The target is small ribosomal subunit protein eS6 from Natrialbaceae.

Target sequence: MASFTVVVGDPDSGSSYQLEAEEQDANRFIGKSIGDEVDGGSVGLDGYTLEITGGSDDAGRPLNPKVSGSNLQEVLMKERQTGYHPSRDGERRRITVRGREVSDAVAQINASIVDRGSTDVDELLGEGDAEDGE

Starting minibinder: GEDERRFKRLLKRAMRAAKSLRFSKKQREFFREQFTEAFKEDGLPIEDVKEDMAELLILMGGSLNARAERKAEKYAKRIRKLQ

Computed backbone of the complex, before any changes:
Amino acid sequence: MASFTVVVGDPDSGSSYQLEAEEQDANRFIGKSIGDEVDGGSVGLDGYTLEITGGSDDAGRPLNPKVSGSNLQEVLMKERQTGYHPSRDGERRRITVRGREVSDAVAQINASIVDRGSTDVDELLGEGDAEDGE
Amino acid sequence: GEDERRFKRLLKRAMRAAKSLRFSKKQREFFREQFTEAFKEDGLPIEDVKEDMAELLILMGGSLNARAERKAEKYAKRIRKLQ
């Protein structure tokens, strides 16, 4: 069974909310990628639309929007030095990242509100639980 | 040695930045592991480790949201200037 922590940012207020998606609600995220929209009802925000902005797996490896699929991939750290001849003598590191597509290997999803419902976020989440008020 | 003391100071600064960006515990562990391995196992020069820290902060910040990416860019600039 897939299960996600979904951290939802509200660009209007600057707040973020740590929510959960489990079982059928989690399945609504499976197969979507960074940049895709998902119904906010999946995390209790009925009437809202969210955009997936990122995430990480259970070892903390980030989802990378430039990597297709849902599997791990090593990527080279981009060269930042000036000049035309970046040298392997500096031994650029490979970093393990995960593809942009959400799978059951993902532990945390980051999302942002892109369309608001008619009910305030605080009212929908109502019980005052699970949010940190950032 | 001197390089080990520099690495420890550099890593402390980078971990502080990661915490300020609200990386989760697992994300901070992943972050720390990348640079500990680069320095201690792979023997990379400090300046390369520093640049990799700066780049990874931006990458992981951008995997949270656009605001976090912009904050990470500011922290990355500070890290690049450390001795």

Every structure and binding outcome here is a computational prediction, with nothing measured experimentally.

## Variant 1: S63->I

Is the S63->I variant a stronger binder than the starting design?

Prediction: No, far weaker. In binder helix 3, S63 pairs its backbone with target G55, while its hydroxyl hydrogen-bonds to the backbone of target G55 and L63. Isoleucine is bulkier and has no hydroxyl, which may be why this variant cannot be placed reliably on the target.

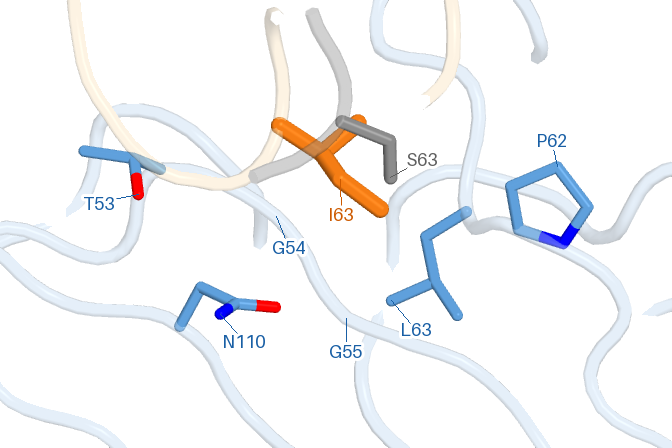
S63->I, with the old side chain in gray, the new one in orange, and target residues including G55 and L63 in blue. Throughout, dashed lines are the polar contacts of just the one model drawn; the text follows the consensus of the predictions, so the two can differ.

## Variant 2: R22->G and E55->D

Do R22->G and E55->D make a better, worse or equivalent binder?

Prediction: About equivalent, so the starting sequence remains the working design. Glycine removes a salt bridge from a binder loop to target E134. In helix 3, the shorter D55 still touches target K78, but trades M77 packing and a hydrogen bond to the K78 backbone for a salt bridge with target R80.

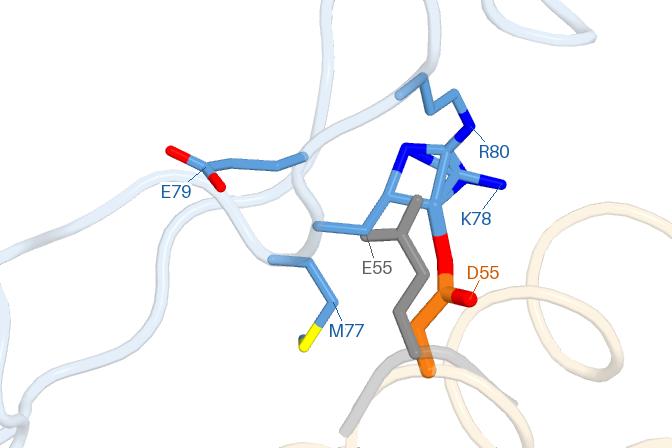
E55->D beside target M77, K78 and R80.

## Variant 3: Q27->Y and E55->R

How does the variant with Q27->Y and E55->R fare against the working design?

Prediction: It fares far worse. Q27, in binder helix 2, normally hydrogen-bonds to target S56, and E55 lies against target K78. A bulky ring or a positive charge beside that lysine could be responsible, but there is no trustworthy bound model to inspect.

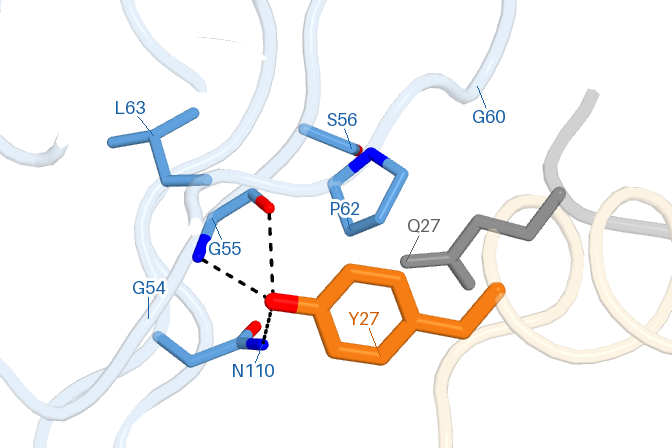
Q27->Y near target S56, G60 and P62.

## Variant 4: K26->V and F30->Y

Is combining K26->V and F30->Y an improvement?

Prediction: No, it's a step backward. In helix 2, V26 rests against target A59, which lysine only grazes. Y30 keeps phenylalanine's contacts with target G60, R61 and P62, but swaps I95 packing for a hydrogen bond to the T96 backbone. Binder L56 also leaves target I95, so lost hydrophobic contact may outweigh the new bond, though neither mutation is tested alone.

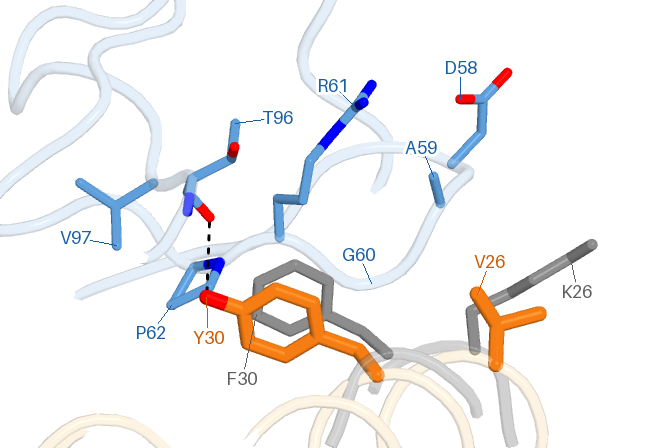
F30->Y and K26->V with target A59, G60, R61, P62 and T96.

## Variant 5: E55->D

Is binding preserved, improved or reduced following E55->D alone?

Prediction: Improved, and this becomes the working design. D55 stays against target M77 and K78 but loses glutamate's hydrogen bond to the K78 backbone. Binder Q27 gains contact with target G60, while binder Q34 loses a hydrogen bond to target R93. These trades don't clearly explain the gain. The comparison with variant 2 suggests that R22->G cancels the benefit there.

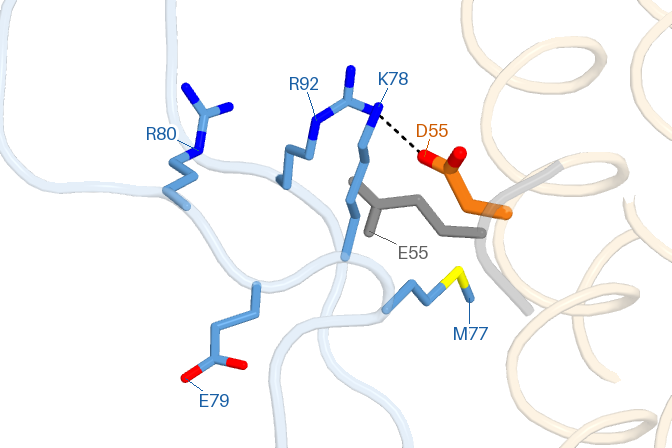
E55->D among target M77, K78, R80 and R92.

## Variant 6: K26->A and L44->V

What is the expected affinity change for K26->A with L44->V?

Prediction: An increase, and both join D55 in the working design. Like lysine, A26 only skims the target's D58–G60 loop. In a binder loop, V44 brushes target R93, whereas L44 by now has no lasting contact. Both side chains shrink, but such faint contacts don't reveal which mutation helps or why.

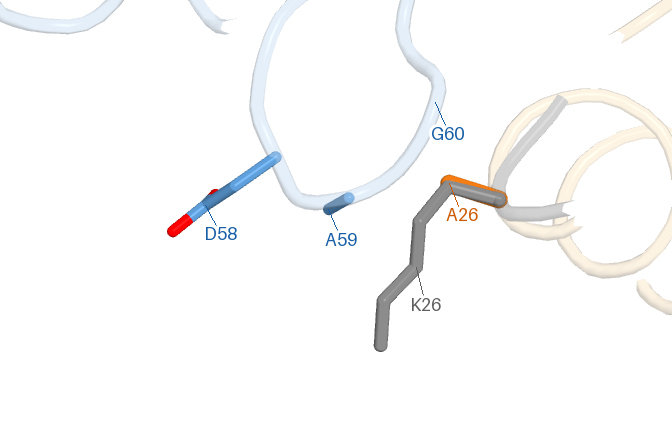
K26->A next to target D58, A59 and G60.

## Variant 7: L64->E and R80->V

Is the variant with L64->E and R80->V a stronger binder than the working design?

Prediction: No, far weaker. L64, in helix 3, leans on target N110 and makes a backbone hydrogen bond with target T53. E64 keeps the N110 contact but bonds to target S16 and S112 instead, and the binder shifts, breaking its D48 salt bridge to target R88. Binder R80, in helix 4, has only a glancing contact with target H85 to lose, so the new charge at 64 seems the likelier cause.

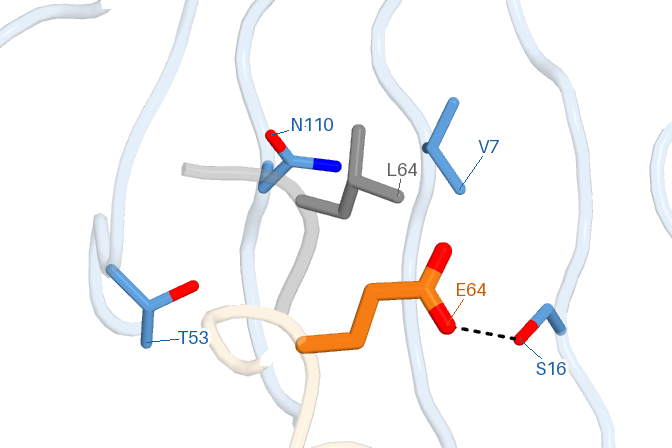
L64->E with target V7, S16, T53 and N110, the old binder overlaid on the new pose.

## Variant 8: A26->L

Does A26->L make a better, worse or equivalent binder?

Prediction: A worse binder. Leucine engages the target's D58–G60 loop no more than alanine does. Meanwhile, binder Q27 loses target G60, and binder A38 and D42 lose target R93. The extra bulk may disturb how helix 2 sits while offering nothing in return.

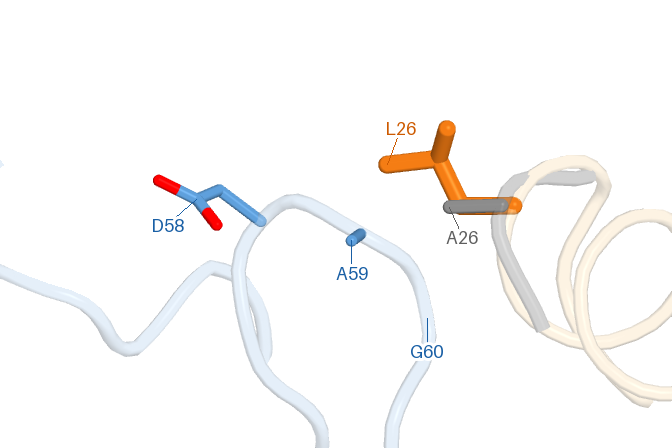
A26->L alongside target D58, A59 and G60.

## Variant 9: Q34->E and E73->K

How does the binder fare with Q34->E and E73->K?

Prediction: It fares far worse. In helix 2, position 34 exchanges packing against target I95 for a salt bridge and a backbone hydrogen bond with target R93. Position 73, in helix 4, makes no stable target contact either way. Losing I95 or reversing the charge at 73 might hurt, but the contacts don't account for so large a drop.

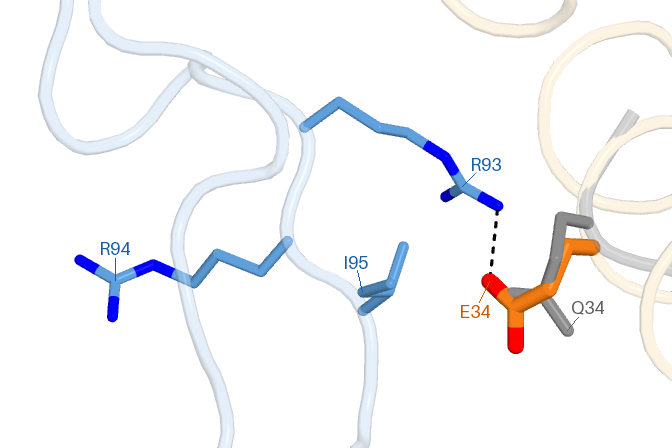
Q34->E facing target R93, R94 and I95.

## Variant 10: Q34->Y and E69->N

Is Q34->Y with E69->N an improvement over the working design?

Prediction: No, it's a large step backward. Y34 keeps contact with target I95 and adds hydrogen bonds to target R93 and the R94 backbone, while position 69 in helix 4 stays off the interface. However, the binder moves, separating its D48 from target R88 and its L56 from target M77. Making room for the ring may cost more than those bonds repay.

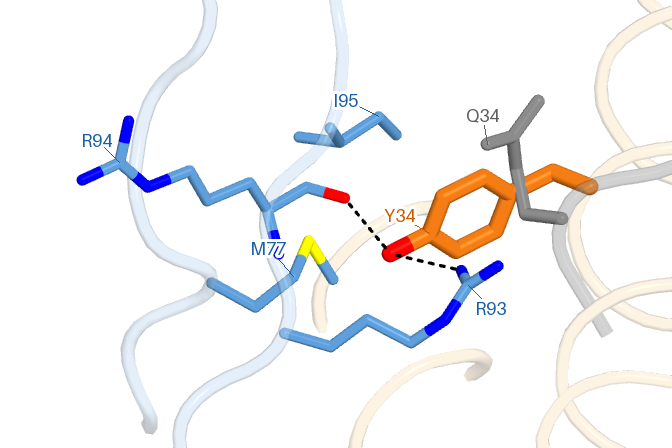
Q34->Y with target M77, R93, R94 and I95.

## Variant 11: D52->Y

Is binding preserved, improved or reduced following D52->Y?

Prediction: Reduced. From helix 3, tyrosine touches target M77 and R93 just as aspartate does, and the salt bridge to R93 passes from binder D42 to E41. An acid probably suits this arginine-rich patch better than a large neutral ring.

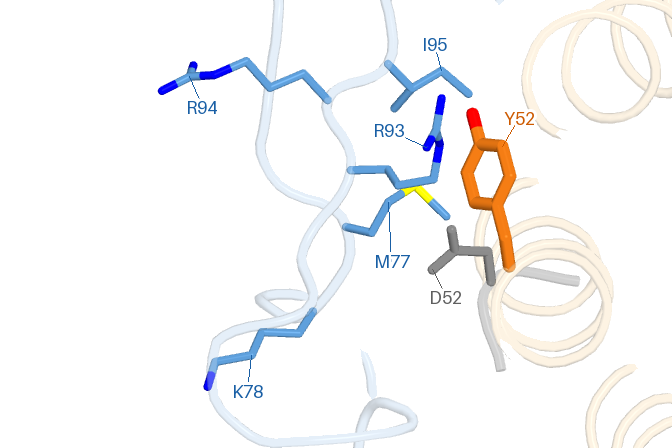
D52->Y near target M77, K78 and R93.

## Variant 12: A26->E and S63->F

What affinity change is expected for A26->E with S63->F?

Prediction: A large decrease. No dependable binding arrangement emerges. Phenylalanine cannot supply serine's side-chain hydrogen bonds to target G55 and L63, echoing variant 1. E26 could add repulsion from target D58, but its share can't be separated out.

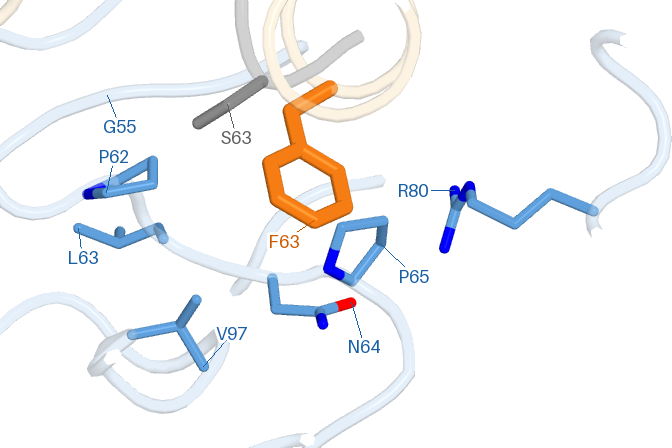
S63->F beside target G55, P62 and L63.

## Variant 13: Q34->E and L64->M

Is the variant with Q34->E and L64->M a stronger binder than the working design?

Prediction: Yes, stronger, and both mutations are carried forward. E34 again forms a salt bridge with target R93, this time keeping target I95 and adding M77. M64 preserves leucine's contacts with target T53 and N110. Elsewhere, binder F35 reaches target M77, and binder D52 gains salt bridges to target R88 and R92. Given variant 9, either E34 depends on its companion mutation or the companions drive both results.

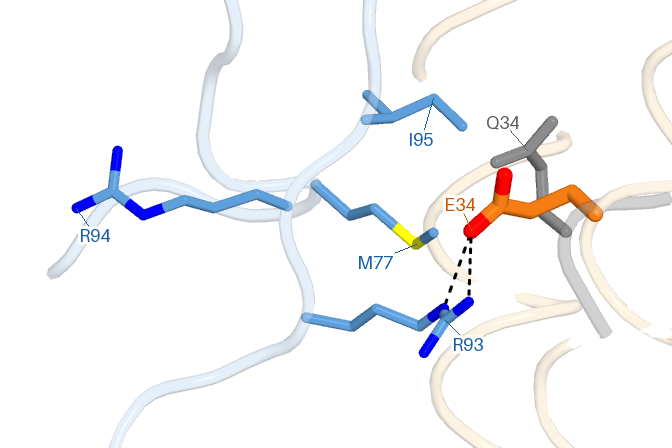
Q34->E among target M77, R93 and I95.

## Variant 14: K71->L

Does K71->L give a better, worse or equivalent binder?

Prediction: About equivalent, and it isn't kept. Neither side chain at this helix 4 position holds a contact with the target, which probably explains the indifference, although binder D52 does lose its salt bridge to target R88.

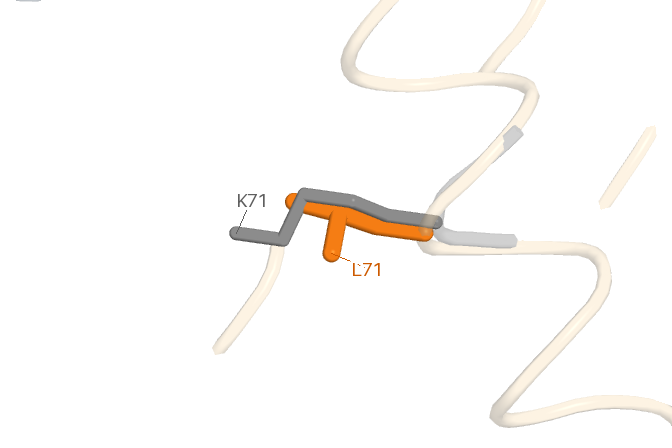
K71->L, with no target residue near enough to draw.

## Variant 15: F35->M

How does F35->M fare compared with the working design?

Prediction: About equally, so F35 stays. In helix 2, methionine only brushes target M77, where phenylalanine makes fuller contact. Binder E34 also loses M77, while binder E41 replaces D42 as a partner for target R93 and binder D52 settles against R93. The changes may roughly offset one another.

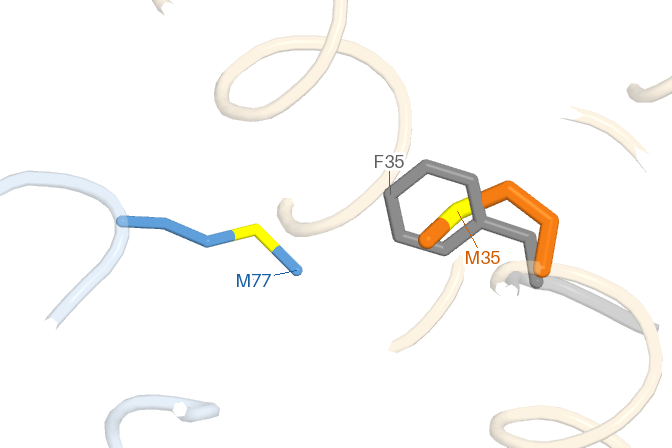
F35->M next to target M77.

## Variant 16: V44->R

Is V44->R an improvement for binding the target?

Prediction: No, it's a step backward. Where valine lightly touches target R93, arginine brings a second positive charge close. Binder D52 also loses its salt bridges to target R88 and R92. Repulsion from this basic patch is the likely cause.

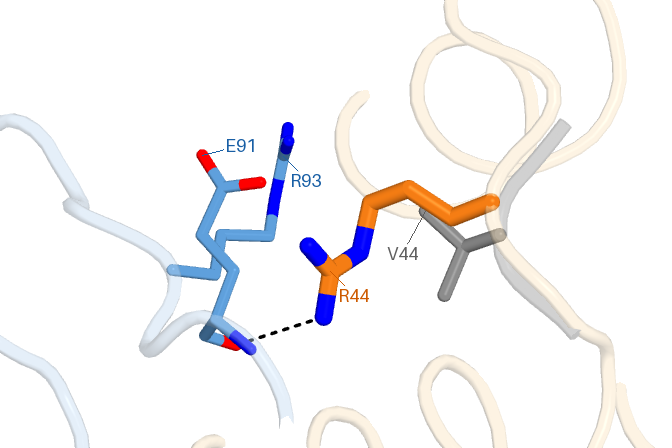
V44->R near target E91 and R93.

## What this target wants

The best design is variant 13, predicted to bind far better than the start. It carries K26->A, Q34->E, L44->V, E55->D and L64->M.

Final sequence: GEDERRFKRLLKRAMRAAKSLRFSKAQREFFREEFTEAFKEDGVPIEDVKEDMADLLILMGGSMNARAERKAEKYAKRIRKLQ

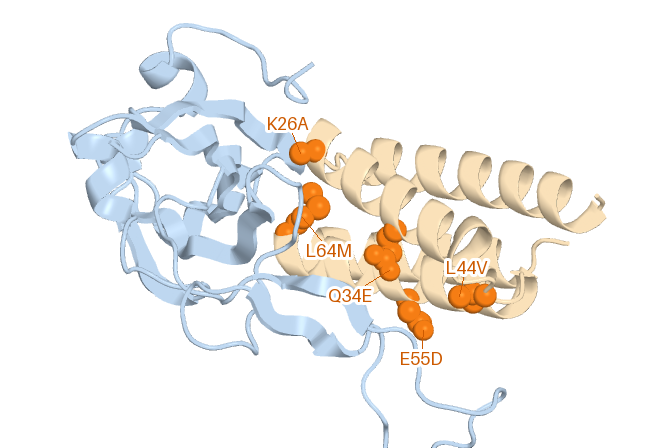
The final complex, with the target in pale blue, the binder in pale orange and the mutated side chains as orange spheres.

The predictions favor a hydrophobic center on binder helices 2 and 3, where F30, F35, L56 and L59 cover target P62, M77 and I95. Methionine is tolerated at 35. Beside that center they favor acids: binder E34 and D42 pair with target R93, and binder D48, D52 and D55 with target R88 and R92. Of the retained mutations, only E55->D shows a predicted benefit on its own.

Along the target's T53–S56 strand, the models favor serine at binder position 63 to hydrogen-bond with the backbone, a nonpolar methionine or leucine at 64, and glutamine at 27. At the interface edges, small residues such as binder A26 and V44 do well.

The predictions argue against bulky hydrophobic residues at binder positions 26 and 63, a positive charge at 44, and tyrosine at 52. Tyrosine at 27, 30 or 34, arginine at 55 and glutamate at 64 also look unfavorable, though each appears only alongside another mutation. Throughout, added hydrogen bonds are no guarantee of better predicted binding when the binder shifts or existing packing is lost.